# Fitting a nanobody to a bacterial universal stress protein

The site on this universal stress protein from a Zetaproteobacteria bacterium poses a mixed chemical problem. A largely hydrophobic loop and helix lie near basic side chains, so a binder has to cover nonpolar surface while accommodating charge. All structures and binding outcomes here are computed predictions, with no measured affinities behind them.

Target sequence: MWSATRPARCSPSVRRDSSAACKKAPALVRRKHRVRPRGAGGGEMKRSAKPKAFAGYRRILWPTDLSRLARVALPHALQLAAGRQGELVIVHVLPTVAAYLAPEIAGLPWAQIDRANWVIGKRKLDRMTKAIKAAYPELQVHNVVAKGVVAEEVLRVARRLRCGLIVLATHGRTGLKHVLMGSVAENVVRRAPCPVLIVRPRGYKSRG

Starting nanobody: EVQLVESGGGLVQAGGSLRLSCVASGIDISDHLLAWYRQPPGNERDWVATILEEVTFYADSVKGRFTVSRDNAKNTLYLQMNSLEPEDTATYYCWDYQEQIWGQGTLVTVSS

Co-folded model of the target and the binder:
């Protein structure tokens, strides 16, 4: 195992009283909680039956191959994660390199190349994370570098970290314009353990 | 089309130096895994050097004498060959892992 595939260790999720935290009203708490206000007003009892607004996402996963096309999803992920208790997790997956693809390439020092690829990827991801933290100082941001089949690792990270939303672009590094959705995005949408927000890169909507 | 074109080969005396270039067109190679291989006359193609971003790797036979580098602005891979020996005589090829393509090669002949 040449790359660190350990899942990121997040602090125990604050189960926090998601509601009390959901922008609980100002100084006092309360809004809703106290609202069983007097029981005497039993008319508000029906409120528990009406549809409730979604309280926001607690942990948002942004998979990126570090390409420009993948970055089109980042502003959306940032916007959605900018709540008081929001967290952005950035995952970068290093594809597994198969040393047996062809005889003429079998002599390469693949173990060393894999380690270098991991170090380079981690450094790039750390730099990006640092820049995001500087731009959004109140946002909780961390990153994960994984190695393997890209869609599988994205899904594995989403499950292990209990992410509430995956935000990704329809295309990444290859940018194949004749394909409506890249293979990674398609697999993630089909199998995700949580909602997925797909962002289309500009230029893939034009008839070209 | 996507292609790699090597140049800079030629005849050089033992102990001399030569710089090979591999110009890529149709692709941006700045984050690609790129390599130099060489094929001595009558022999199989052997690995020489690899570059991935800023990290380089060398075959033992050339370490310390050869330097691989890349100029992203020119989309070009280089191989600086110093202290050349007759056994360095070969056709030199560049290779792009992501595209799985080879250049056509450039011949280096080192005479004693």
């Amino acid at each position: 195992m040449w790359s660190a595939t350990r899942p990121a260790r997040c602090s125990p999720s604050v189960r926090r009283d998601s509601s009390a935290a959901c922008k609980k009203a100002p100084a006092l708490v309360r809004r809703k909680h106290r609202v069983r206000p007097r029981g005497a007003g039993g008319g508000e009892m029906k409120r528990s039956a009406k549809p409730k607004a979604f309280a926001g996402y607690r942990r948002i996963l942004w998979p990126t191959d570090l390409s420009r096309l993948a970055r089109v999803a980042l502003p959306h992920a940032l916007q959605l994660a900018a709540g008081r208790q929001g967290e952005l997790v950035i995952v970068h997956v290093l594809p597994t390199v198969a040393a047996y693809l062809a005889p003429e390439i079998a002599g390469l020092p693949w173990a060393q190349i894999d380690r270098a690829n991991w170090v380079i990827g981690k450094r790039k991801l750390d730099r990006m994370t640092k820049a995001i933290k500087a731009a959004y100082p109140e946002l909780q941001v961390h990153n994960v570098v994984a190695k393997g089949v890209v869609a599988e690792e994205v899904l594995r990270v989403a499950r292990r970290l209990r992410c509430g939303l995956i935000v990704l672009a329809t295309h990444g590094r290859t940018g194949l314009k004749h394909v409506l959705m890249g293979s990674v995005a398609e697999n993630v949408v089909r199998r995700a353990p949580c909602p997925v927000l797909i962002v289309r890169p500009r230029g893939y909507k034009s008839r070209g | 089309e996507v292609q790699l074109v090597e140049s800079g080969g030629g005849l050089v005396q033992a102990g001399g130096s030569l710089r090979l270039s591999c110009v890529a067109s149709g692709i941006d190679i700045s984050d690609h895994l790129l390599a130099w291989y060489r094929q001595p006359p009558g022999n199989e193609r052997d690995w020489v050097a690899t570059i991935l971003e800023e990290v380089t790797f060398y075959a033992d036979s050339v370490k310390g004498r050869f330097t691989v580098s890349r100029d992203n602005a020119k989309n070009t891979l280089y191989l600086q060959m110093n202290s050349l020996e007759p056994e360095d005589t070969a056709t030199y090829y560049c290779w792009d892992y992501q595209e799985q393509i080879w250049g056509q090669g450039t011949l280096v002949t080192v005479s004693s």

Numbering is sequential along each chain and follows no antibody scheme. Each variant is built on the template, the best design so far, which is initially the starting nanobody.

## Variant 1: Asp31Pro + Thr50Ser + Phe57Leu

In CDR1, Asp31 forms a salt bridge with target Arg173. In CDR2, Thr50 grazes target Leu108 and Ile113, while Phe57 rests on target Pro109, Gln112 and Ile113.

The variant is expected to be a much weaker binder and is dropped. It has no reliable pose, so contacts cannot show which mutation is responsible.

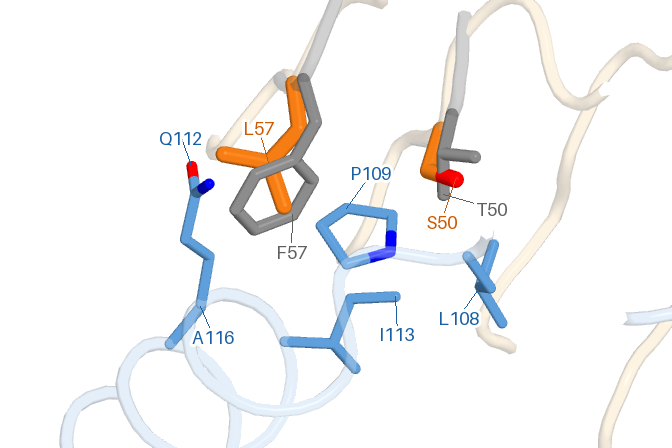
Phe57Leu and Thr50Ser, with old side chains in gray and new ones in orange, beside target Leu108, Pro109, Gln112 and Ile113 in blue. Each close-up shows one of several predicted models, with close polar atoms joined by dashes; a bond that most other predictions lack is treated as absent in the text.

## Variant 2: Asp31Glu + Glu99Met

Asp31, the partner of target Arg173, lengthens by one carbon. Glu99 in CDR3, which has no persistent contact, loses its charge.

This pair is expected to make a stronger binder and becomes the template. In a shifted pose, Glu31 hydrogen-bonds through its backbone to target Arg173, Met99 lies against target Leu176, and framework Tyr37 gains packing with target Ile105. The added hydrophobic contact may help, though neither mutation is isolated.

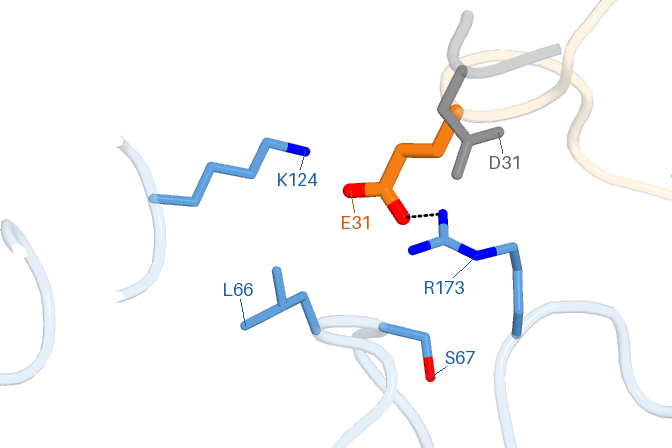
Asp31Glu near target Leu66, Ser67, Lys124 and Arg173.

## Variant 3: Glu31Asp + Gln98Gly + Gln100Leu

Glu31 has its backbone bond to target Arg173. In CDR3, Gln98 lies against target Arg173 and Thr174, and Gln100 has no lasting partner.

A weaker binder is expected, so the template stays. The pose moves and Asp31 forms salt bridges with target Lys124 and Arg173, while Gly98 and Leu100 hold no contact. The extra ion pairs may not compensate for the lost Gln98 packing.

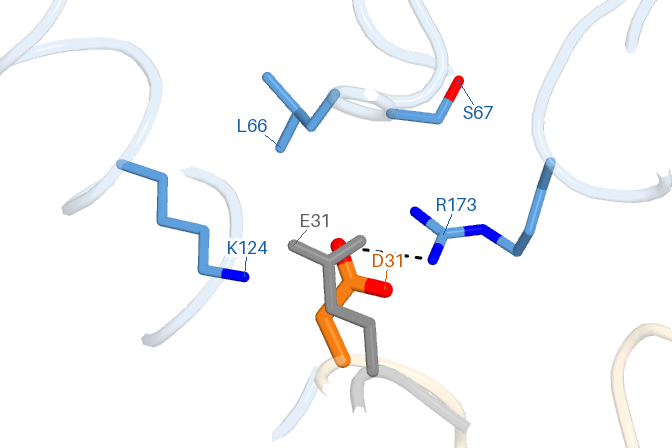
Glu31Asp beside target Lys124 and Arg173.

## Variant 4: Leu52Asp + Gln98Leu

Leu52 in CDR2 sits on Asn117 and Ile120 of the target helix, and Gln98 meets target Arg173 and Thr174.

The variant is expected to be a weaker binder and is set aside. Asp52 only brushes target Ile113 and Asn117, and Leu98 keeps target Arg173 but loses Thr174. Thinner packing at both sites is a plausible cause, as is a carboxylate near nonpolar surface.

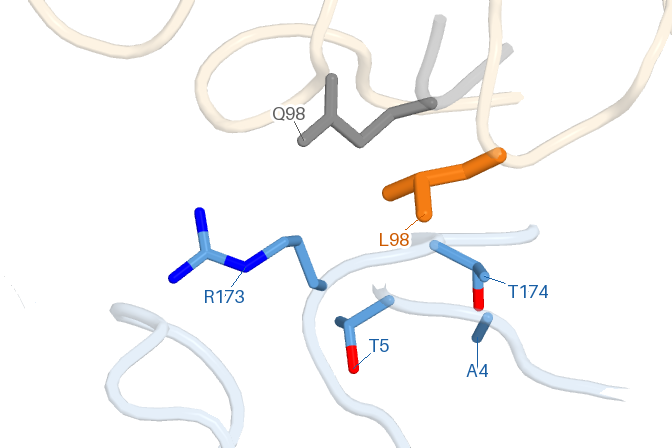
Gln98Leu beside target Arg173 and Thr174.

## Variant 5: Glu31Lys + Leu52Tyr + Tyr97Gln

Glu31 bonds to target Arg173, Leu52 covers target Asn117 and Ile120, and Tyr97 in CDR3 leans on target Trp110.

The expectation is a much weaker binder, and the template holds. In a shifted pose, Tyr52 adds a hydrogen bond to target Asn117, but Lys31 and Gln98 both leave target Arg173, and Gln97 merely grazes target Val97. Charge repulsion at Lys31 and lost aromatic packing could each contribute.

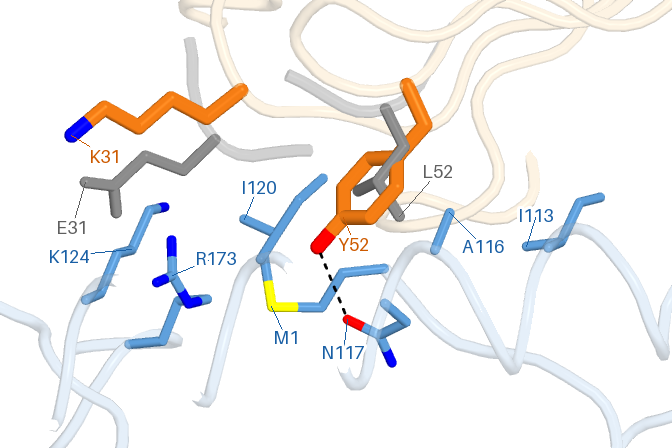
Leu52Tyr and Glu31Lys near target Asn117, Ile120, Lys124 and Arg173.

## Variant 6: Glu31Arg + Leu52Pro + Phe57Tyr

Glu31 contacts target Arg173, while Leu52 and Phe57 cover parts of the target between Pro109 and Ile120.

This combination is expected to be a far weaker binder and is discarded. No dependable pose emerges. Arginine facing a basic patch and proline constraining CDR2 are both possible causes.

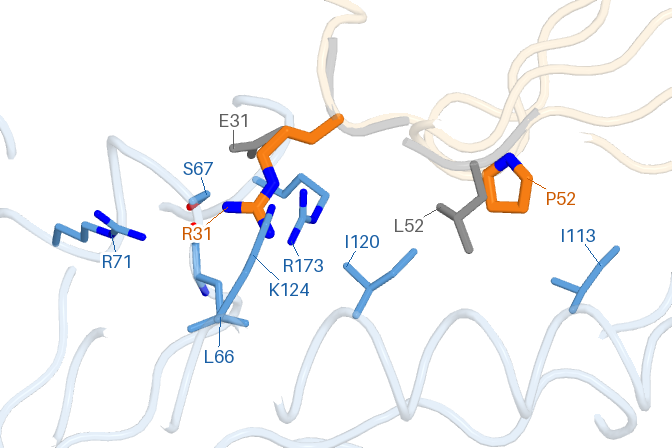
Glu31Arg and Leu52Pro, laid onto the template's pose, near target Ile120, Lys124 and Arg173.

## Variant 7: Gly26Ser

Gly26 in CDR1 makes no sustained contact with the target.

Predicted binding is about the same, and the template is unchanged. Ser26 finds no partner either, which probably explains the indifference.

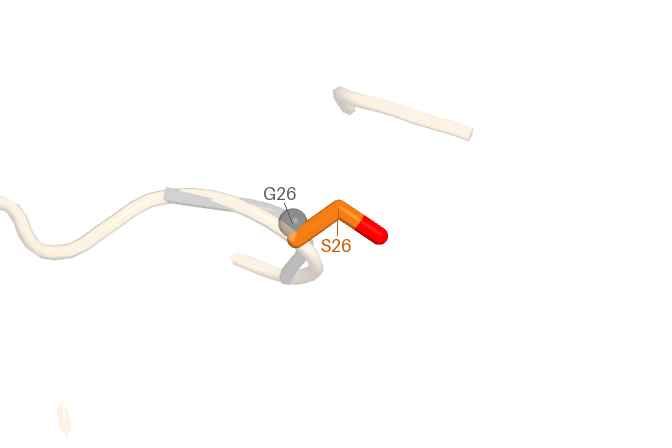
Gly26Ser, with the old binder laid onto the new pose and no target residue close enough to draw.

## Variant 8: Glu31Gln + His32Phe + Val55Pro

Glu31 and His32 both engage target Arg173, and His32 also meets target Thr174. Val55 in CDR2 skims target Ala116 and Ile120.

A much weaker binder is expected, and nothing is kept. The model cannot place it reliably. Altered polar groups in CDR1 or a strained CDR2 backbone might be responsible.

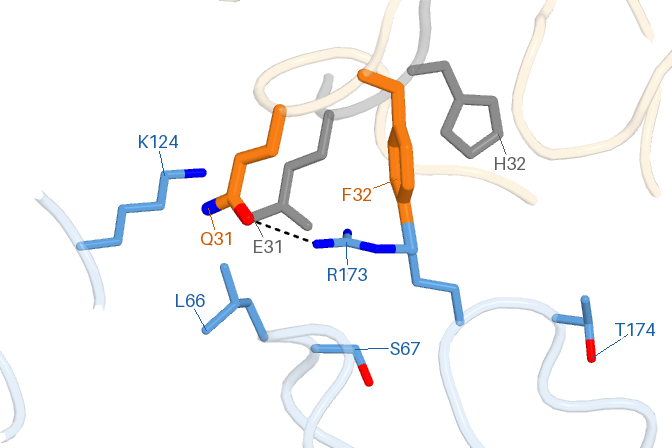
Glu31Gln and His32Phe near target Lys124, Arg173 and Thr174.

## Variant 9: Glu54Gly + Tyr97Trp + Met99Ile

Glu54 in CDR2 pairs with target Arg123, Tyr97 touches target Trp110, and Met99 touches target Leu176.

The variant is expected to bind about as well as the template, which stays. Trp97 and Ile99 keep the same partners, while Gly54 loses the salt bridge. That bridge seems dispensable, unless the other mutations offset its loss.

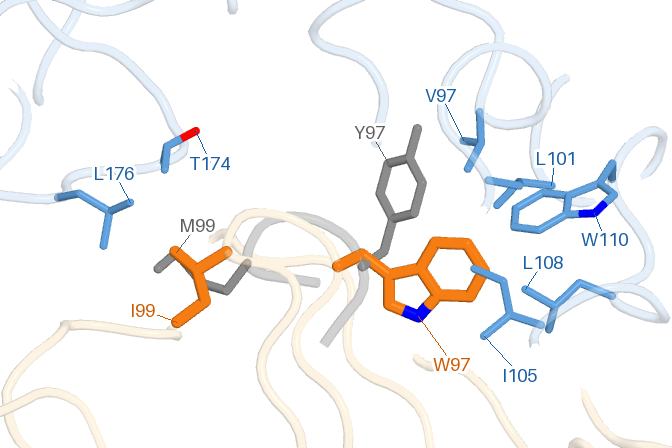
Tyr97Trp and Met99Ile near target Trp110, Thr174 and Leu176.

## Variant 10: Ile27Val + Glu54Trp + Phe57Trp

Ile27 in CDR1 grazes target Thr174, Glu54 pairs with target Arg123, and Phe57 covers target Pro109, Gln112 and Ile113.

Expected binding is essentially level, so the template remains. Val27 still grazes its partner, and Trp54 lies on target Ile120 and Arg123. Trp57 adds target Ala116 and a hydrogen bond to target Gln112. More contact need not mean stronger predicted binding.

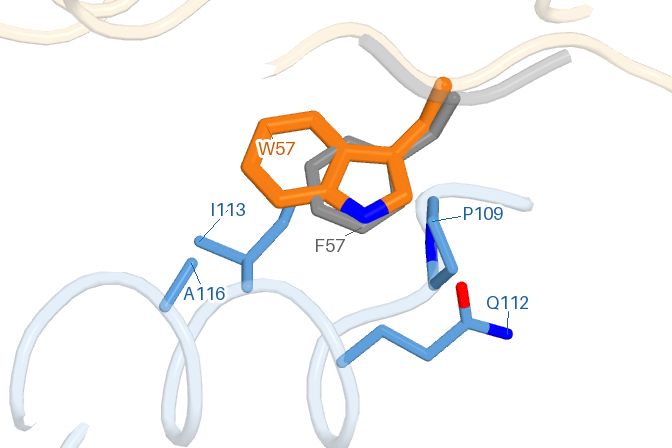
Phe57Trp against target Pro109, Gln112, Ile113 and Ala116.

## Variant 11: Leu52Phe + Met99Asn

Leu52 rests on target Asn117 and Ile120, and Met99 on target Leu176.

Neither a stronger nor a weaker binder is expected, and the mutations are not kept. Both new residues preserve those contacts, and Asn99 adds a hydrogen bond to the backbone of target Thr174. Position 99 apparently need not be hydrophobic.

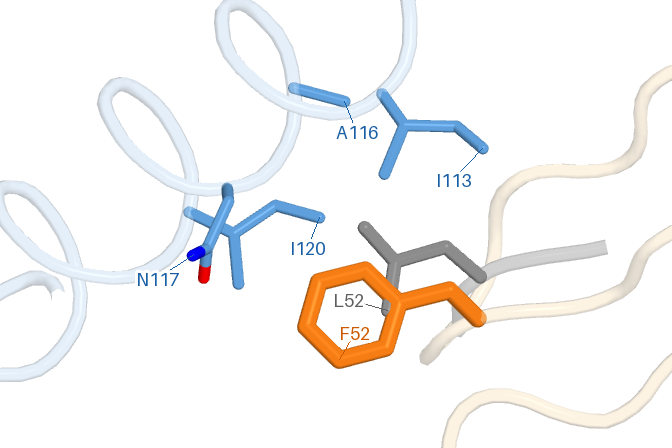
Leu52Phe beside target Asn117 and Ile120.

## Variant 12: Gly26Ser + Leu52Ser + Tyr97Lys

Gly26 has no regular partner, Leu52 covers target Asn117 and Ile120, and Tyr97 meets target Trp110.

The result is expected to be a stronger binder, and all three mutations enter the template. Ser52 hydrogen-bonds to target Asn117, Lys97 lies against target Tyr100 and Trp110, and binder Trp95 also reaches Trp110. Ser26 still touches nothing and is neutral alone, so the gain probably comes from position 52, 97 or both.

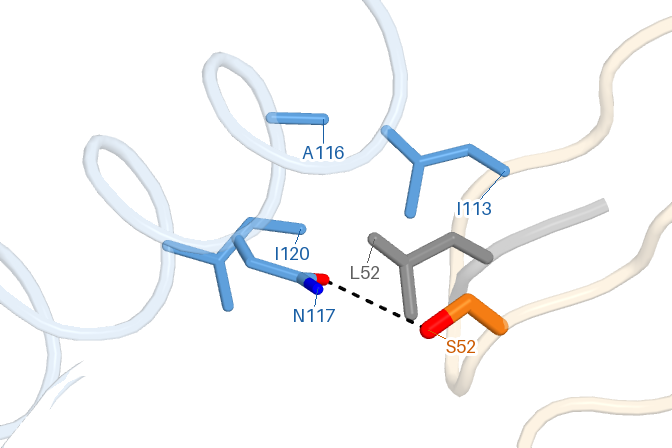
Leu52Ser beside target Ile113, Asn117 and Ile120.

## Variant 13: Leu33Pro + Glu54Leu + Gln98Met

Leu33 in CDR1 sits on target Ile113, Glu54 touches target Ile120 and pairs with Arg123, and Gln98 meets target Arg173 and Thr174.

This variant is expected to be a much weaker binder and is dropped. Pro33 only skims target Trp110, Leu54 loses the salt bridge, and Met98 keeps its partners. CDR1 gains backbone bonds to target Gly175 and Lys177, but binder Tyr37 loses its bond to the target Ile105 backbone. Since variants 9 and 10 tolerate losing Glu54, proline is the likeliest cause.

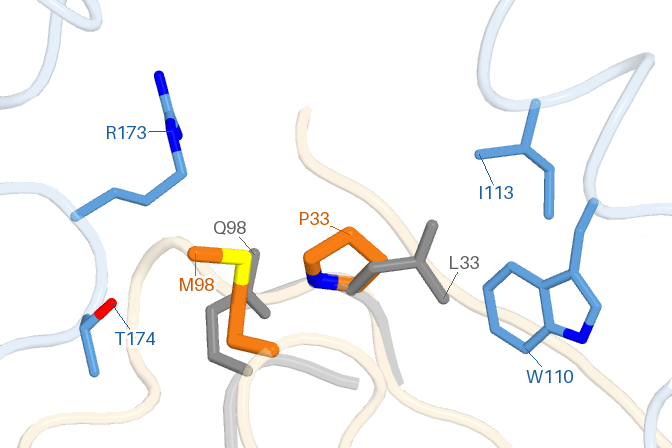
Gln98Met and Leu33Pro near target Trp110, Ile113, Arg173 and Thr174.

## Variant 14: Ala35Arg

Ala35, at the end of CDR1, lightly touches target Leu108.

This one mutation is expected to give a far weaker binder, so alanine stays. No trustworthy pose is found. A long, charged side chain probably cannot fit against the hydrophobic target loop.

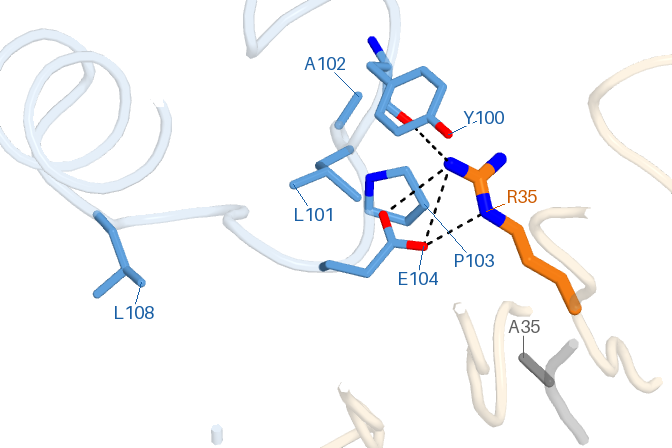
Ala35Arg near target Tyr100, Leu101, Glu104 and Leu108.

## Variant 15: Phe57Leu

In the current template, Phe57 lies against target Gln112 and Ile113.

With leucine, the design is expected to be a stronger binder and becomes the template. Leu57 contacts target Pro109 and Gln112. Binder Glu54 and Val55 reach target Ala116, and Glu54 pairs with target Lys124. Meanwhile, Ser52 loses its bond to target Asn117, and Trp95 and Lys97 leave target Trp110.

The smaller side chain may let CDR2 settle differently on the helix. Variant 1 also carries Phe57Leu, so its result likely reflects the accompanying mutations or the earlier template.

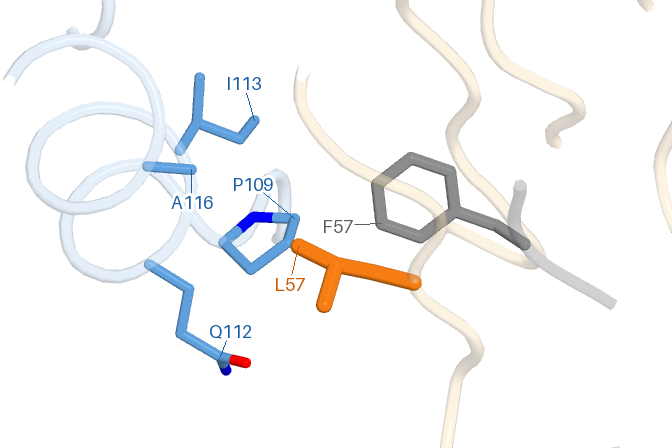
Phe57Leu against target Pro109, Gln112, Ile113 and Ala116.

## Variant 16: Glu53Asp + Trp95Arg

Glu53 in CDR2 forms salt bridges with target Lys124 and Arg173. Trp95 in CDR3 covers target Ile105 and Leu108.

A much weaker binder is expected, and the template stands. With no credible pose, the cause is uncertain: the shorter acid may fall short of its partners, or arginine may bring charge onto nonpolar surface.

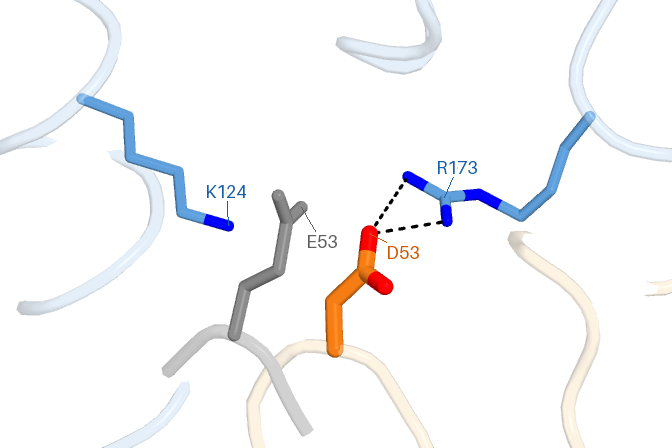
Glu53Asp beside target Lys124 and Arg173.

## Variant 17: Gln100Tyr

Binder Gln100 has no stable contact with the target.

The variant is expected to be a comparable binder and is not adopted. The new tyrosine just brushes target Ala99, probably too lightly to matter. Binder Glu31 gains a salt bridge with target Arg68 and Lys97 regains target Trp110, without evident benefit.

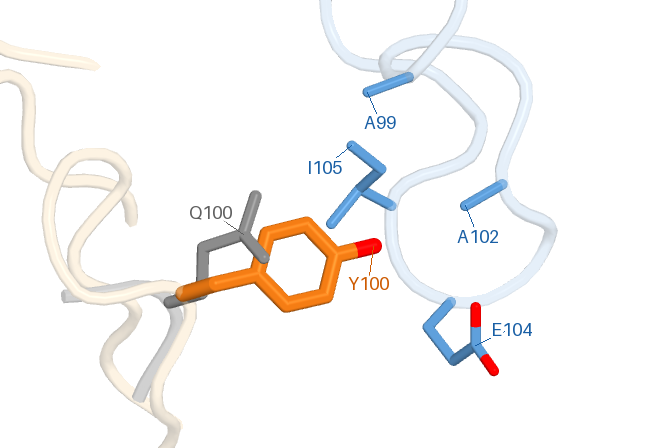
Gln100Tyr near target Ala99, Ala102, Glu104 and Ile105.

## The final design

The best design is variant 15, carrying Gly26Ser + Asp31Glu + Leu52Ser + Phe57Leu + Tyr97Lys + Glu99Met. It is expected to be a much stronger binder than the starting nanobody, and its interface is predicted with confidence.

Final sequence: EVQLVESGGGLVQAGGSLRLSCVASSIDISEHLLAWYRQPPGNERDWVATISEEVTLYADSVKGRFTVSRDNAKNTLYLQMNSLEPEDTATYYCWDKQMQIWGQGTLVTVSS

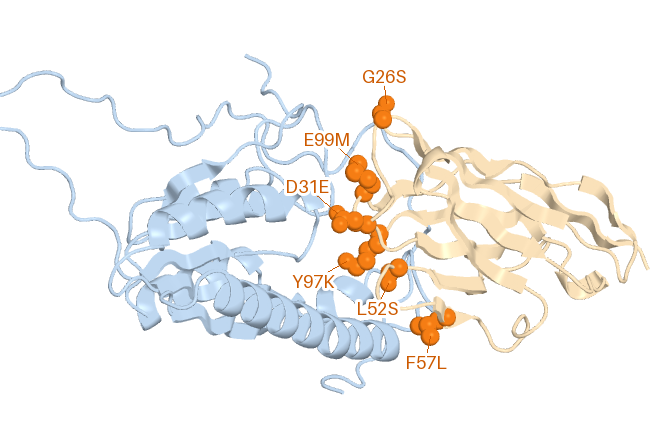
The final complex, with the target in pale blue, the binder in pale orange and side chains that differ from the start as orange spheres.

## What this target wants from a binder

The predictions favor aromatic and nonpolar cover from target Ile105 to Ile113. Binder Tyr37, Trp47, Trp95 and Leu33 supply it, with Tyr37 also bonding to the target backbone. At binder position 57, leucine in place of phenylalanine is the only improvement isolated by a single mutation.

Opposite the basic residues, the predictions favor acids: Asp28 at target Arg68, Glu53 at target Lys124 and Arg173, and the more replaceable Glu54. Every variant that replaces Glu31 fares worse, though always with other mutations. Binder His32 and Gln98 hold target Arg173 and Thr174, while Ile27 and Met99 cover target Leu176.

There appears to be latitude at binder position 52 (serine, leucine or phenylalanine), 97 (lysine, tyrosine or tryptophan) and 99 (methionine, isoleucine or asparagine), with the first of each in the best design.

The predictions most clearly disfavor arginine in place of the small Ala35. Combined mutations also suggest avoiding positive charge at binder positions 31 and 95, aspartate at 52, and proline at the contacting positions of CDR1 and CDR2.